The target is a cyclic nucleotide-binding domain-containing protein from Chloroflexota.

Target sequence: MVSTELLRRYPFFSGLSRDHINTLAKISDELSLEADQYFFHEEEVLNHFYLIVEGAVGIIFKLPERDVKHSISEQFARDIKTRDLVLSTVGSGDVFGWSGLIPPYKATAGAKAITPCRVIAIGSQELVGIFEEDYQFGYLMTQKAAQVIRDRLRDLRIESLAFIAE

Starting minibinder: SRADLRRLLRNPDFRRVLRRYIRQQGRLVDRLFDNGPSFSGRQIQRLARAMWRVDDNFQRQYRGFLRAIRQ

This is the structural model for those sequences.
Amino acid sequence: MVSTELLRRYPFFSGLSRDHINTLAKISDELSLEADQYFFHEEEVLNHFYLIVEGAVGIIFKLPERDVKHSISEQFARDIKTRDLVLSTVGSGDVFGWSGLIPPYKATAGAKAITPCRVIAIGSQELVGIFEEDYQFGYLMTQKAAQVIRDRLRDLRIESLAFIAE
Amino acid sequence: SRADLRRLLRNPDFRRVLRRYIRQQGRLVDRLFDNGPSFSGRQIQRLARAMWRVDDNFQRQYRGFLRAIRQ
């Protein structure tokens, strides 16, 4: 459980009713991770989505180490040496793990603390159950997730244009 | 990372994939904001699932390109 005052600091929660904010506060907890700790890995079923209070989180996927030979027993046991490749970095006020709200509730990428992080972990499965009785809440939360995607698309367009201009 | 993105932008196949992703995802997001107030809960869920699939497909393609530039 977190305070509603903590949630109100972040634009992600703007436009939600007092009752919706109270619900979110009840199903949320603060969580701290050290650098290099994982929030989740790709393909995991998610039980939370996250808003960053402080720190930087890397959206990652694992690549096999190309310069490392793997023994047959490592390959059989799935003990292949890997490294993390950071696709993007998100920071304070940003949301990640929104796939926890959408069937099949699976992460499309991993998430790892790049720095020490404080986050608000929000119970995504609890919300999915609540949306069955409160369709407006479900719409508003989907709209919030879509805004995150819209901002990401804008950033990708900017990066593509910056490449051309260089 | 930004450095990886810039390396991949030199590849015309990647630029094609990126443009397609931006277009596909942009259409779904625009539909949600333009038409969402009139959609049923089921229509909203279907749209959200489509956005998830487009993102998942792009992430898999992006991994393939990154793997290739690392040899």
């Amino acid at each position: 459980m977190v305070s509603t005052e903590l949630l109100r600091r972040y634009p992600f929660f703007s436009g939600l009713s007092r009752d919706h904010i109270n619900t979110l506060a009840k199903i949320s907890d603060e969580l701290s991770l050290e650098a290099d700790q994982y929030f989740f890995h790709e393909e995991e079923v998610l039980n939370h989505f996250y808003l960053i209070v402080e720190g930087a989180v890397g959206i990652i996927f694992k690549l096999p180490e190309r310069d490392v030979k793997h023994s047959i027993s490592e390959q059989f046991a799935r003990d292949i040496k890997t490294r993390d490749l950071v696709l993007s970095t998100v920071g304070s006020g940003d949301v990640f793990g929104w796939s926890g709200l959408i069937p099949p509730y699976k992460a499309t990428a991993g998430a790892k603390a790049i720095t020490p992080c404080r986050v608000i972990a929000i119970g995504s499965q609890e919300l999915v159950g609540i949306f069955e009785e409160d369709y407006q809440f479900g719409y508003l939360m989907t709209q919030k997730a879509a805004q995150v995607i819209r901002d990401r698309l804008r950033d990708l367009r900017i990066e593509s244009l910056a490449f051309i201009a260089e | 990372s930004r450095a990886d993105l810039r390396r991949l932008l030199r590849n015309p196949d990647f630029r094609r994939v990126l443009r397609r992703y931006i277009r596909q995802q942009g259409r779904l997001v625009d539909r949600l904001f333009d038409n969402g107030p009139s959609f049923s809960g089921r229509q909203i869920q279907r749209l959200a699932r489509a956005m998830w699939r487009v993102d998942d497909n792009f992430q898999r393609q992006y991994r393939g390109f990154l793997r290739a530039i690392r040899q």

Nothing here was measured in a lab, so both the structures and the effects of the swaps are computed predictions.

## Trial 1

For Q25→E + D56→E + R67→K, the model expects binding to hold. These conservative swaps keep binder position 25 in helix 2 against the target's I149 and L153, and positions 56 and 67 in helix 3 against its T108 and L63. Position 56 no longer crowds the like-charged target E43, but binder A48 loses touch with target I102. The starting sequence remains the working design.

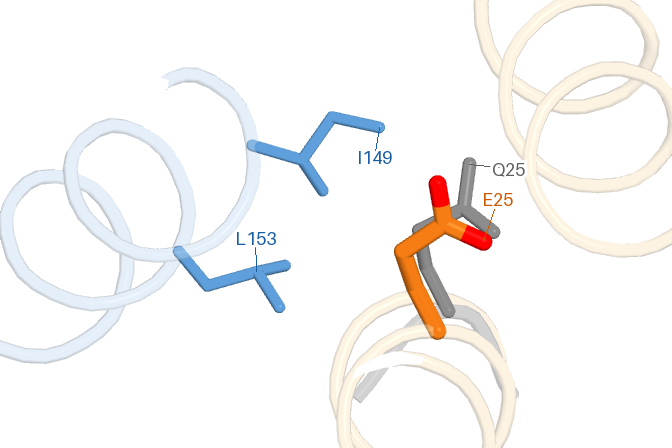
Q25→E beside target I149 and L153, with the old side chain gray, the new one orange and target residues blue. Here and below, any dashes link polar atoms that lie close in one sampled model; a bond that most other predictions lack is treated as absent in the text.

## Trial 2

The F39→K variant probably binds far less strongly, and it is dropped. Binder F39 sits in the loop between helices 2 and 3 without a lasting target contact, yet the lysine version cannot be placed reliably on the target. Contacts don't explain this, though the ring may support the binder's own fold.

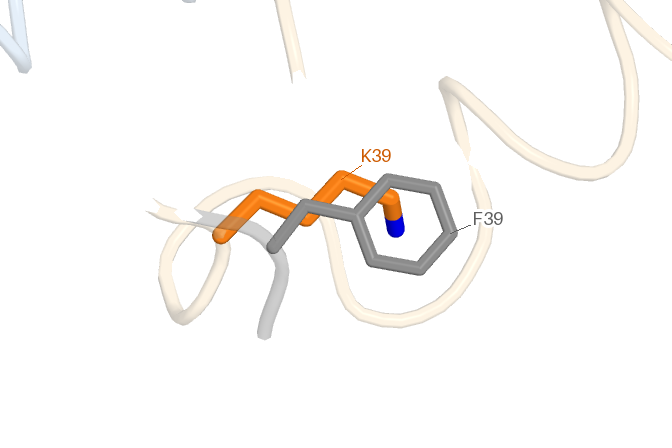
F39→K, with no target residue near enough to draw.

## Trial 3

If Q45→R is applied, predicted binding goes up, and the swap enters the working design. The glutamine in binder helix 3 rests on target P103, which the arginine only grazes. Elsewhere, binder L32 gains a backbone hydrogen bond to target Y139 and binder D55 meets target W98, while binder W52 leaves target S99. The benefit may come from a small change in how the binder sits.

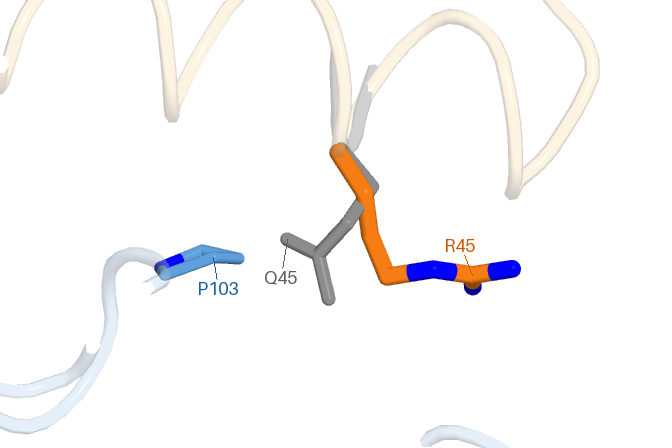
Q45→R beside target P103.

## Trial 4

Here's the takeaway for S40→Q: predicted binding deteriorates sharply. The binder's loop serine brushes target Y135, and glutamine finds no stable partner. New contacts appear, including a salt bridge from binder R45 to target E132, but the hydrogen bonds from binder L32 and W52 to target Y139 and K106 disappear. The loop may need a small residue here, and S40 stays.

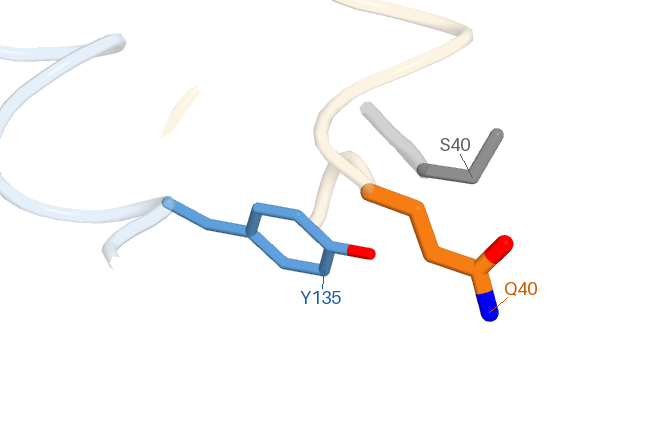
S40→Q near target Y135.

## Trial 5

For R45→E, the computed verdict is neutral. Glutamate sits more fully against target P103 and binder Q59 reaches target F61, while binder R2 loses its salt bridge to target E159. Since either charge does about as well, the earlier gain is unlikely to depend on a positive charge. The working design keeps R45.

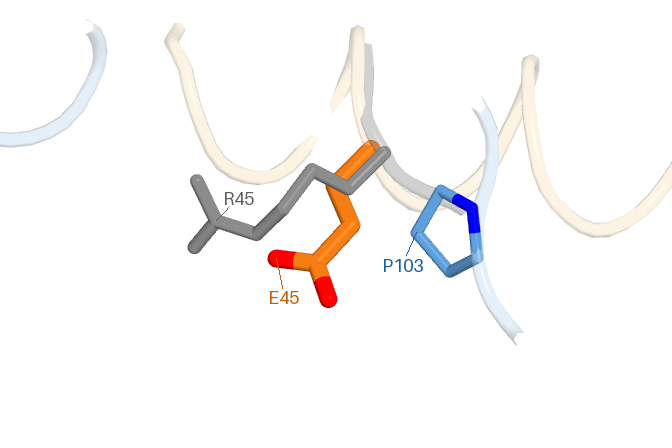
R45→E beside target P103.

## Trial 6

With S1→F, the binder likely ranks far below the working design. The binder's N-terminal serine makes backbone hydrogen bonds with target V86 and L87. Phenylalanine replaces these with packing against L87 and S88, and binder L32 also loses its hydrogen bond. A bulky ring may keep the terminus from lying along the target's strand, so the swap is discarded.

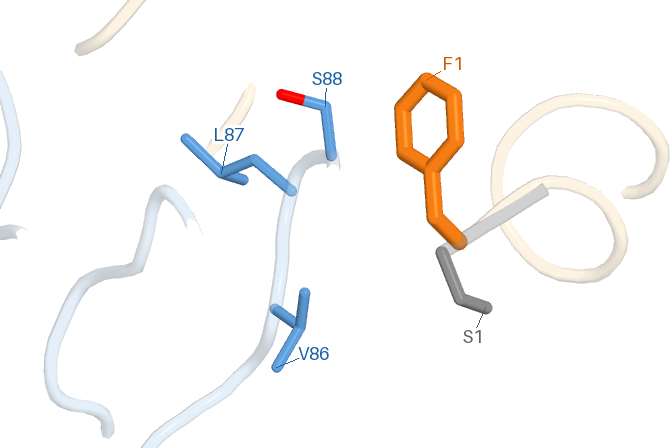
S1→F with target V86, L87 and S88.

## Trial 7

For Y21→F, the model expects binding to fall steeply. The tyrosine in binder helix 2 covers target L153 and L156, whereas phenylalanine reaches only L153. Binder L18 and M51 also come away from target L156 and A146. Removing just a hydroxyl seems to loosen the packing along this target helix, although the contacts don't show why. Y21 is kept.

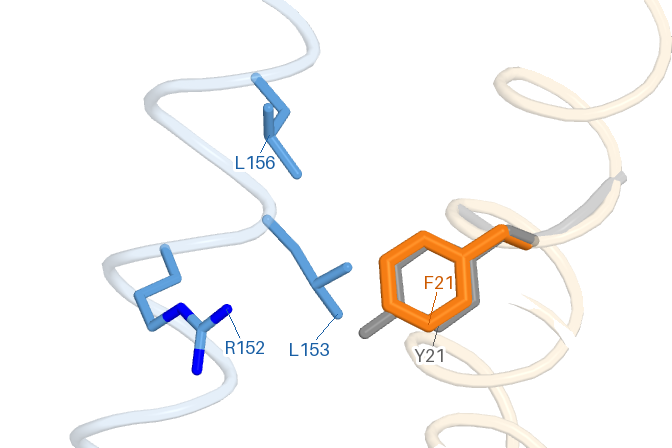
Y21→F with target R152, L153 and L156.

## Trial 8

The V29→R variant probably binds much more weakly and is rejected. The valine in binder helix 2 nestles among target A146, I149 and R150, while the variant has no dependable bound structure. A long, positive side chain plausibly suits neither this snug, largely nonpolar spot nor the charge of R150.

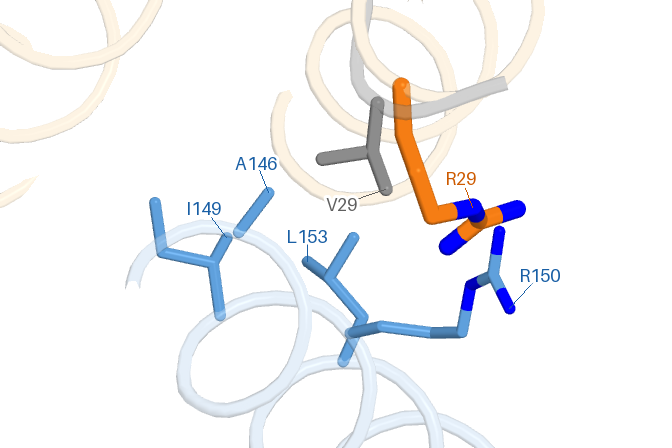
V29→R laid onto the earlier design's pose, with target A146, I149, R150 and L153.

## Trial 9

Applying L9→F raises predicted binding, and it joins R45 in the working design. The leucine in binder helix 1 touches target E159, S160 and F163, and phenylalanine trades E159 for the nonpolar L156. Binder R2, L5 and R6 now gather on F163 too. That hydrophobic cluster appears to outweigh the loss of the R2 salt bridge to target E159 and the S1 hydrogen bond to target V86.

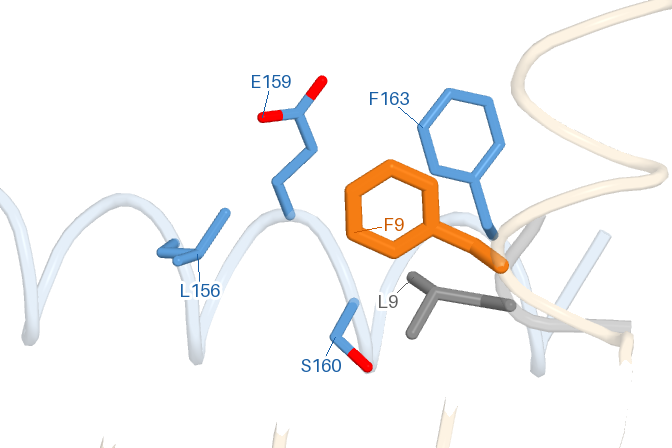
L9→F with target L156, E159, S160 and F163.

## Trial 10

The takeaway for R19→L + R23→D + I44→V is a large drop in predicted binding. Binder positions 19 and 23 in helix 2 have no persistent target partner before or after. In helix 3, the shorter valine keeps target T142 but loses Y139. Either that lost packing or the altered charge on helix 2 could be responsible, and none of the swaps is retained.

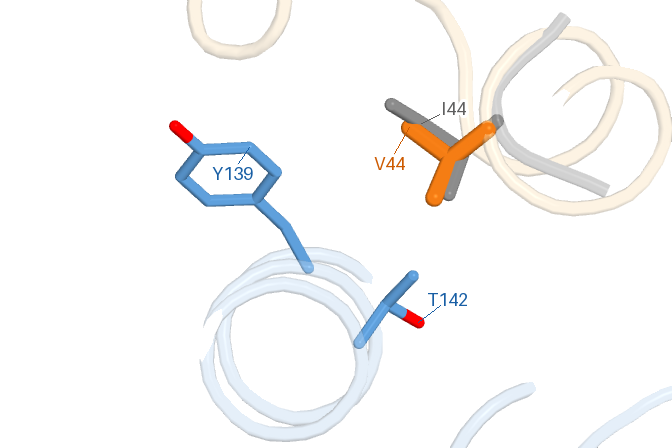
I44→V with target Y139 and T142.

## Trial 11

For R6→E + F9→M + V29→Y, the computed verdict is a heavy loss, so the set is dropped. Binder R6 and F9 both lean on target F163, and V29 fits against A146, I149 and R150, but the variant yields no trustworthy pose. Given the arginine result, excess bulk at 29 is a reasonable suspect, though it isn't isolated here.

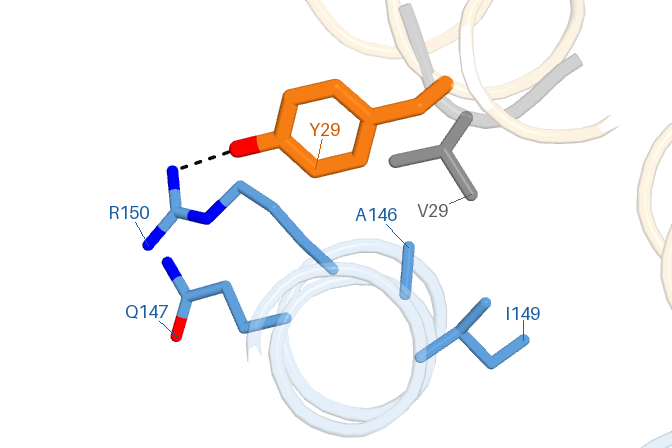
V29→Y with target A146, Q147, I149 and R150.

## Trial 12

With F9→T + F33→L + M51→I, the binder likely falls well behind the working design. Threonine gives up target L156, leucine in helix 2 gives up Q147, and isoleucine in helix 3 leaves A146 and merely skims I149. Binder R10 also loses hydrogen bonds to the backbone of target F163 and E166. Packing thins in several places, so no single swap can be blamed, and all are discarded.

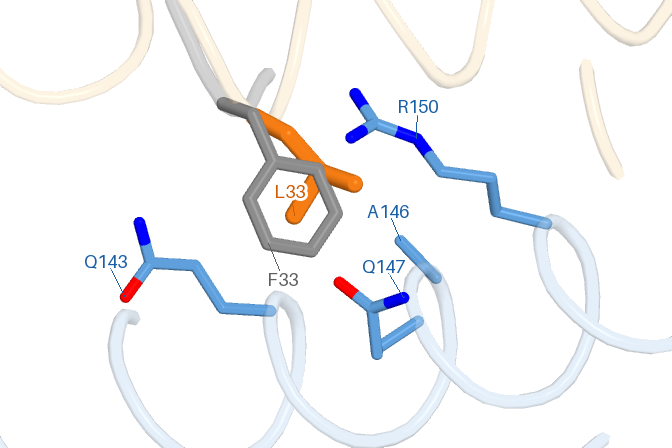
F33→L with target Q143, A146, Q147 and R150.

## Trial 13

For D55→A + Q59→N + R67→I, the model expects binding to rise, and all three helix 3 swaps enter the working design. Alanine surrenders the aspartate's hydrogen bond to target T108 and most of its contact with W98. Asparagine keeps target F61 and now hydrogen bonds to both the side chain and backbone of T108, which glutamine simply leaned on. Isoleucine rests on target P64, as arginine did. Handing T108 to a neutral partner may help, but the credit belongs to the set.

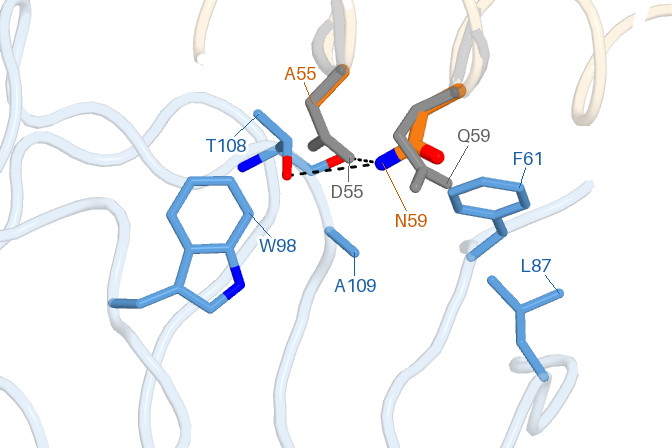
Q59→N and D55→A with target F61, L87, W98, T108 and A109.

## Trial 14

The S1→G + R6→E + A48→G variant probably binds about as strongly, leaving the working design unchanged. Binder position 1 by now only grazes target L85, with either residue. Glutamate keeps target F163 but loses the salt bridge and hydrogen bond to E166, and glycine at 48 loosens contact with target I102. Binder R15 and M51 pick up target S160 and I149, perhaps compensating. This makes R6→E a less likely cause of the drop in trial 11.

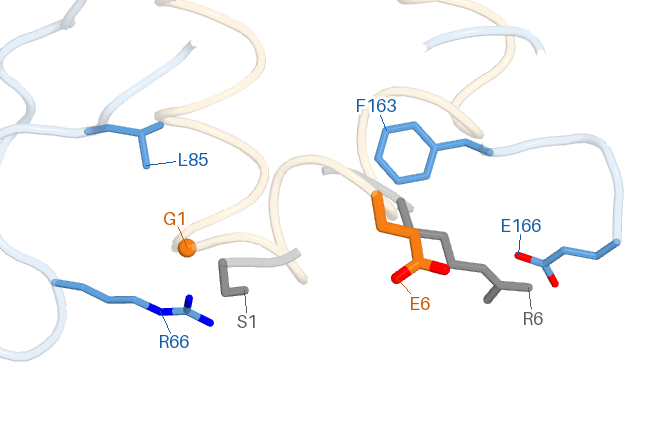
R6→E and S1→G with target R66, L85, F163 and E166.

## Trial 15

If R70→E is applied, predicted binding stays flat. Near the end of binder helix 3, packing against target L63 and R66 gives way to a salt bridge with target R83, and binder L66 also loses L63. It looks like an even trade, and R70 stays.

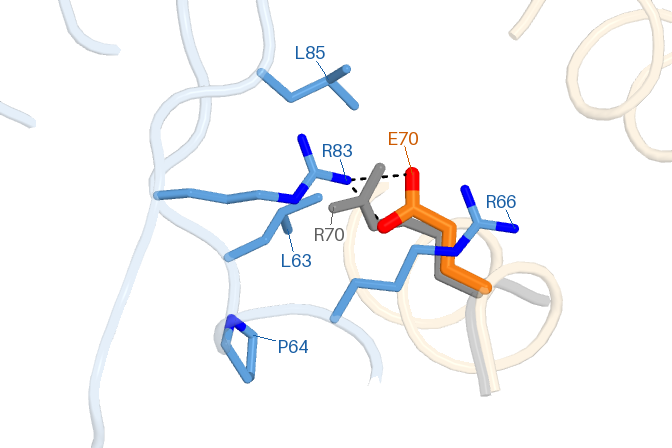
R70→E with target L63, P64, R66, R83 and L85.

## Trial 16

Here's the takeaway for R2→L + L18→H + D56→R: predicted binding deteriorates, and the set is not adopted. Leucine keeps target F163 but loses the salt bridge to E166, and histidine puts a more polar group against target L156. Arginine turns the repulsion with target E43 into a salt bridge. That apparently cannot offset the other changes, which include binder V29 leaving target A146 and binder D30 losing its salt bridge to target R150.

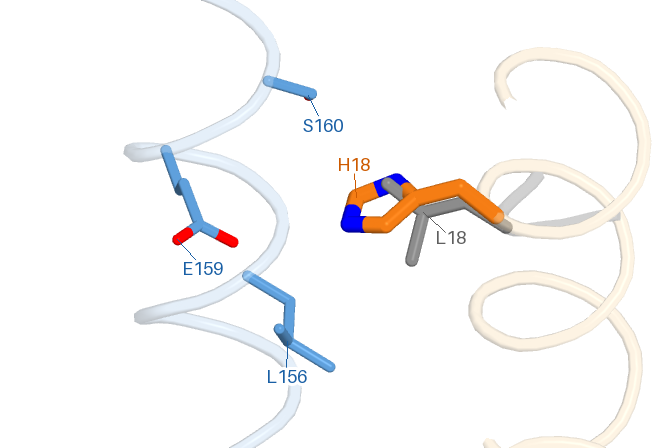
L18→H with target L156, E159 and S160.

## The overall best design

The best design comes from trial 13 and carries L9→F + Q45→R + D55→A + Q59→N + R67→I. It is predicted to bind far better than the start, with a confidently modelled interface.

Final sequence: SRADLRRLFRNPDFRRVLRRYIRQQGRLVDRLFDNGPSFSGRQIRRLARAMWRVADNFNRQYRGFLIAIRQ

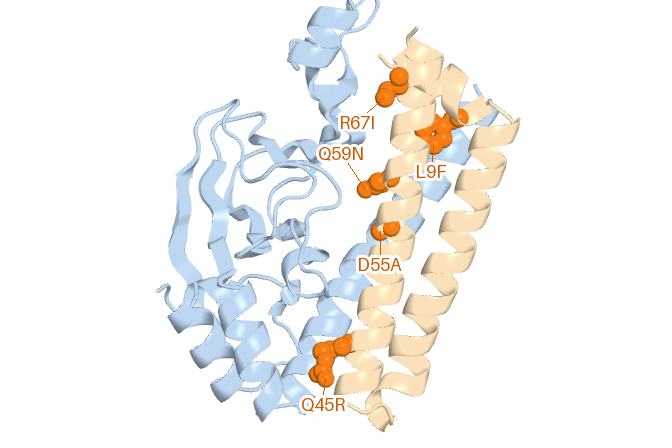
The final complex, with the target pale blue, the binder pale orange and side chains that differ from the start as orange spheres.

## What this target wants

The predictions favor close, largely hydrophobic packing along the target's helical stretch from Y139 to F163. On the binder, that means phenylalanine at 9 against L156 and F163, tyrosine at 21 over L153 and L156, and compact valine at 29. Binder L18, F33, I44 and M51 also line this surface, although they were only changed in groups.

On binder helix 3, the favored arrangement has W52, which was never swapped, against the target's I102 to T108 loop, and N59 hydrogen bonding to T108 alongside a small A55. Binder R63 pairs with target E42, and I67 rests on target P64. Positions 45 and 70 accept either charge, and a new salt bridge alone is no promise of better predicted binding.

The predictions argue against bulky residues at binder positions 1 and 29, thinning the hydrophobic packing, or removing the Y21 hydroxyl. They also favor leaving F39 and S40 alone, even though that binder loop hardly meets the target.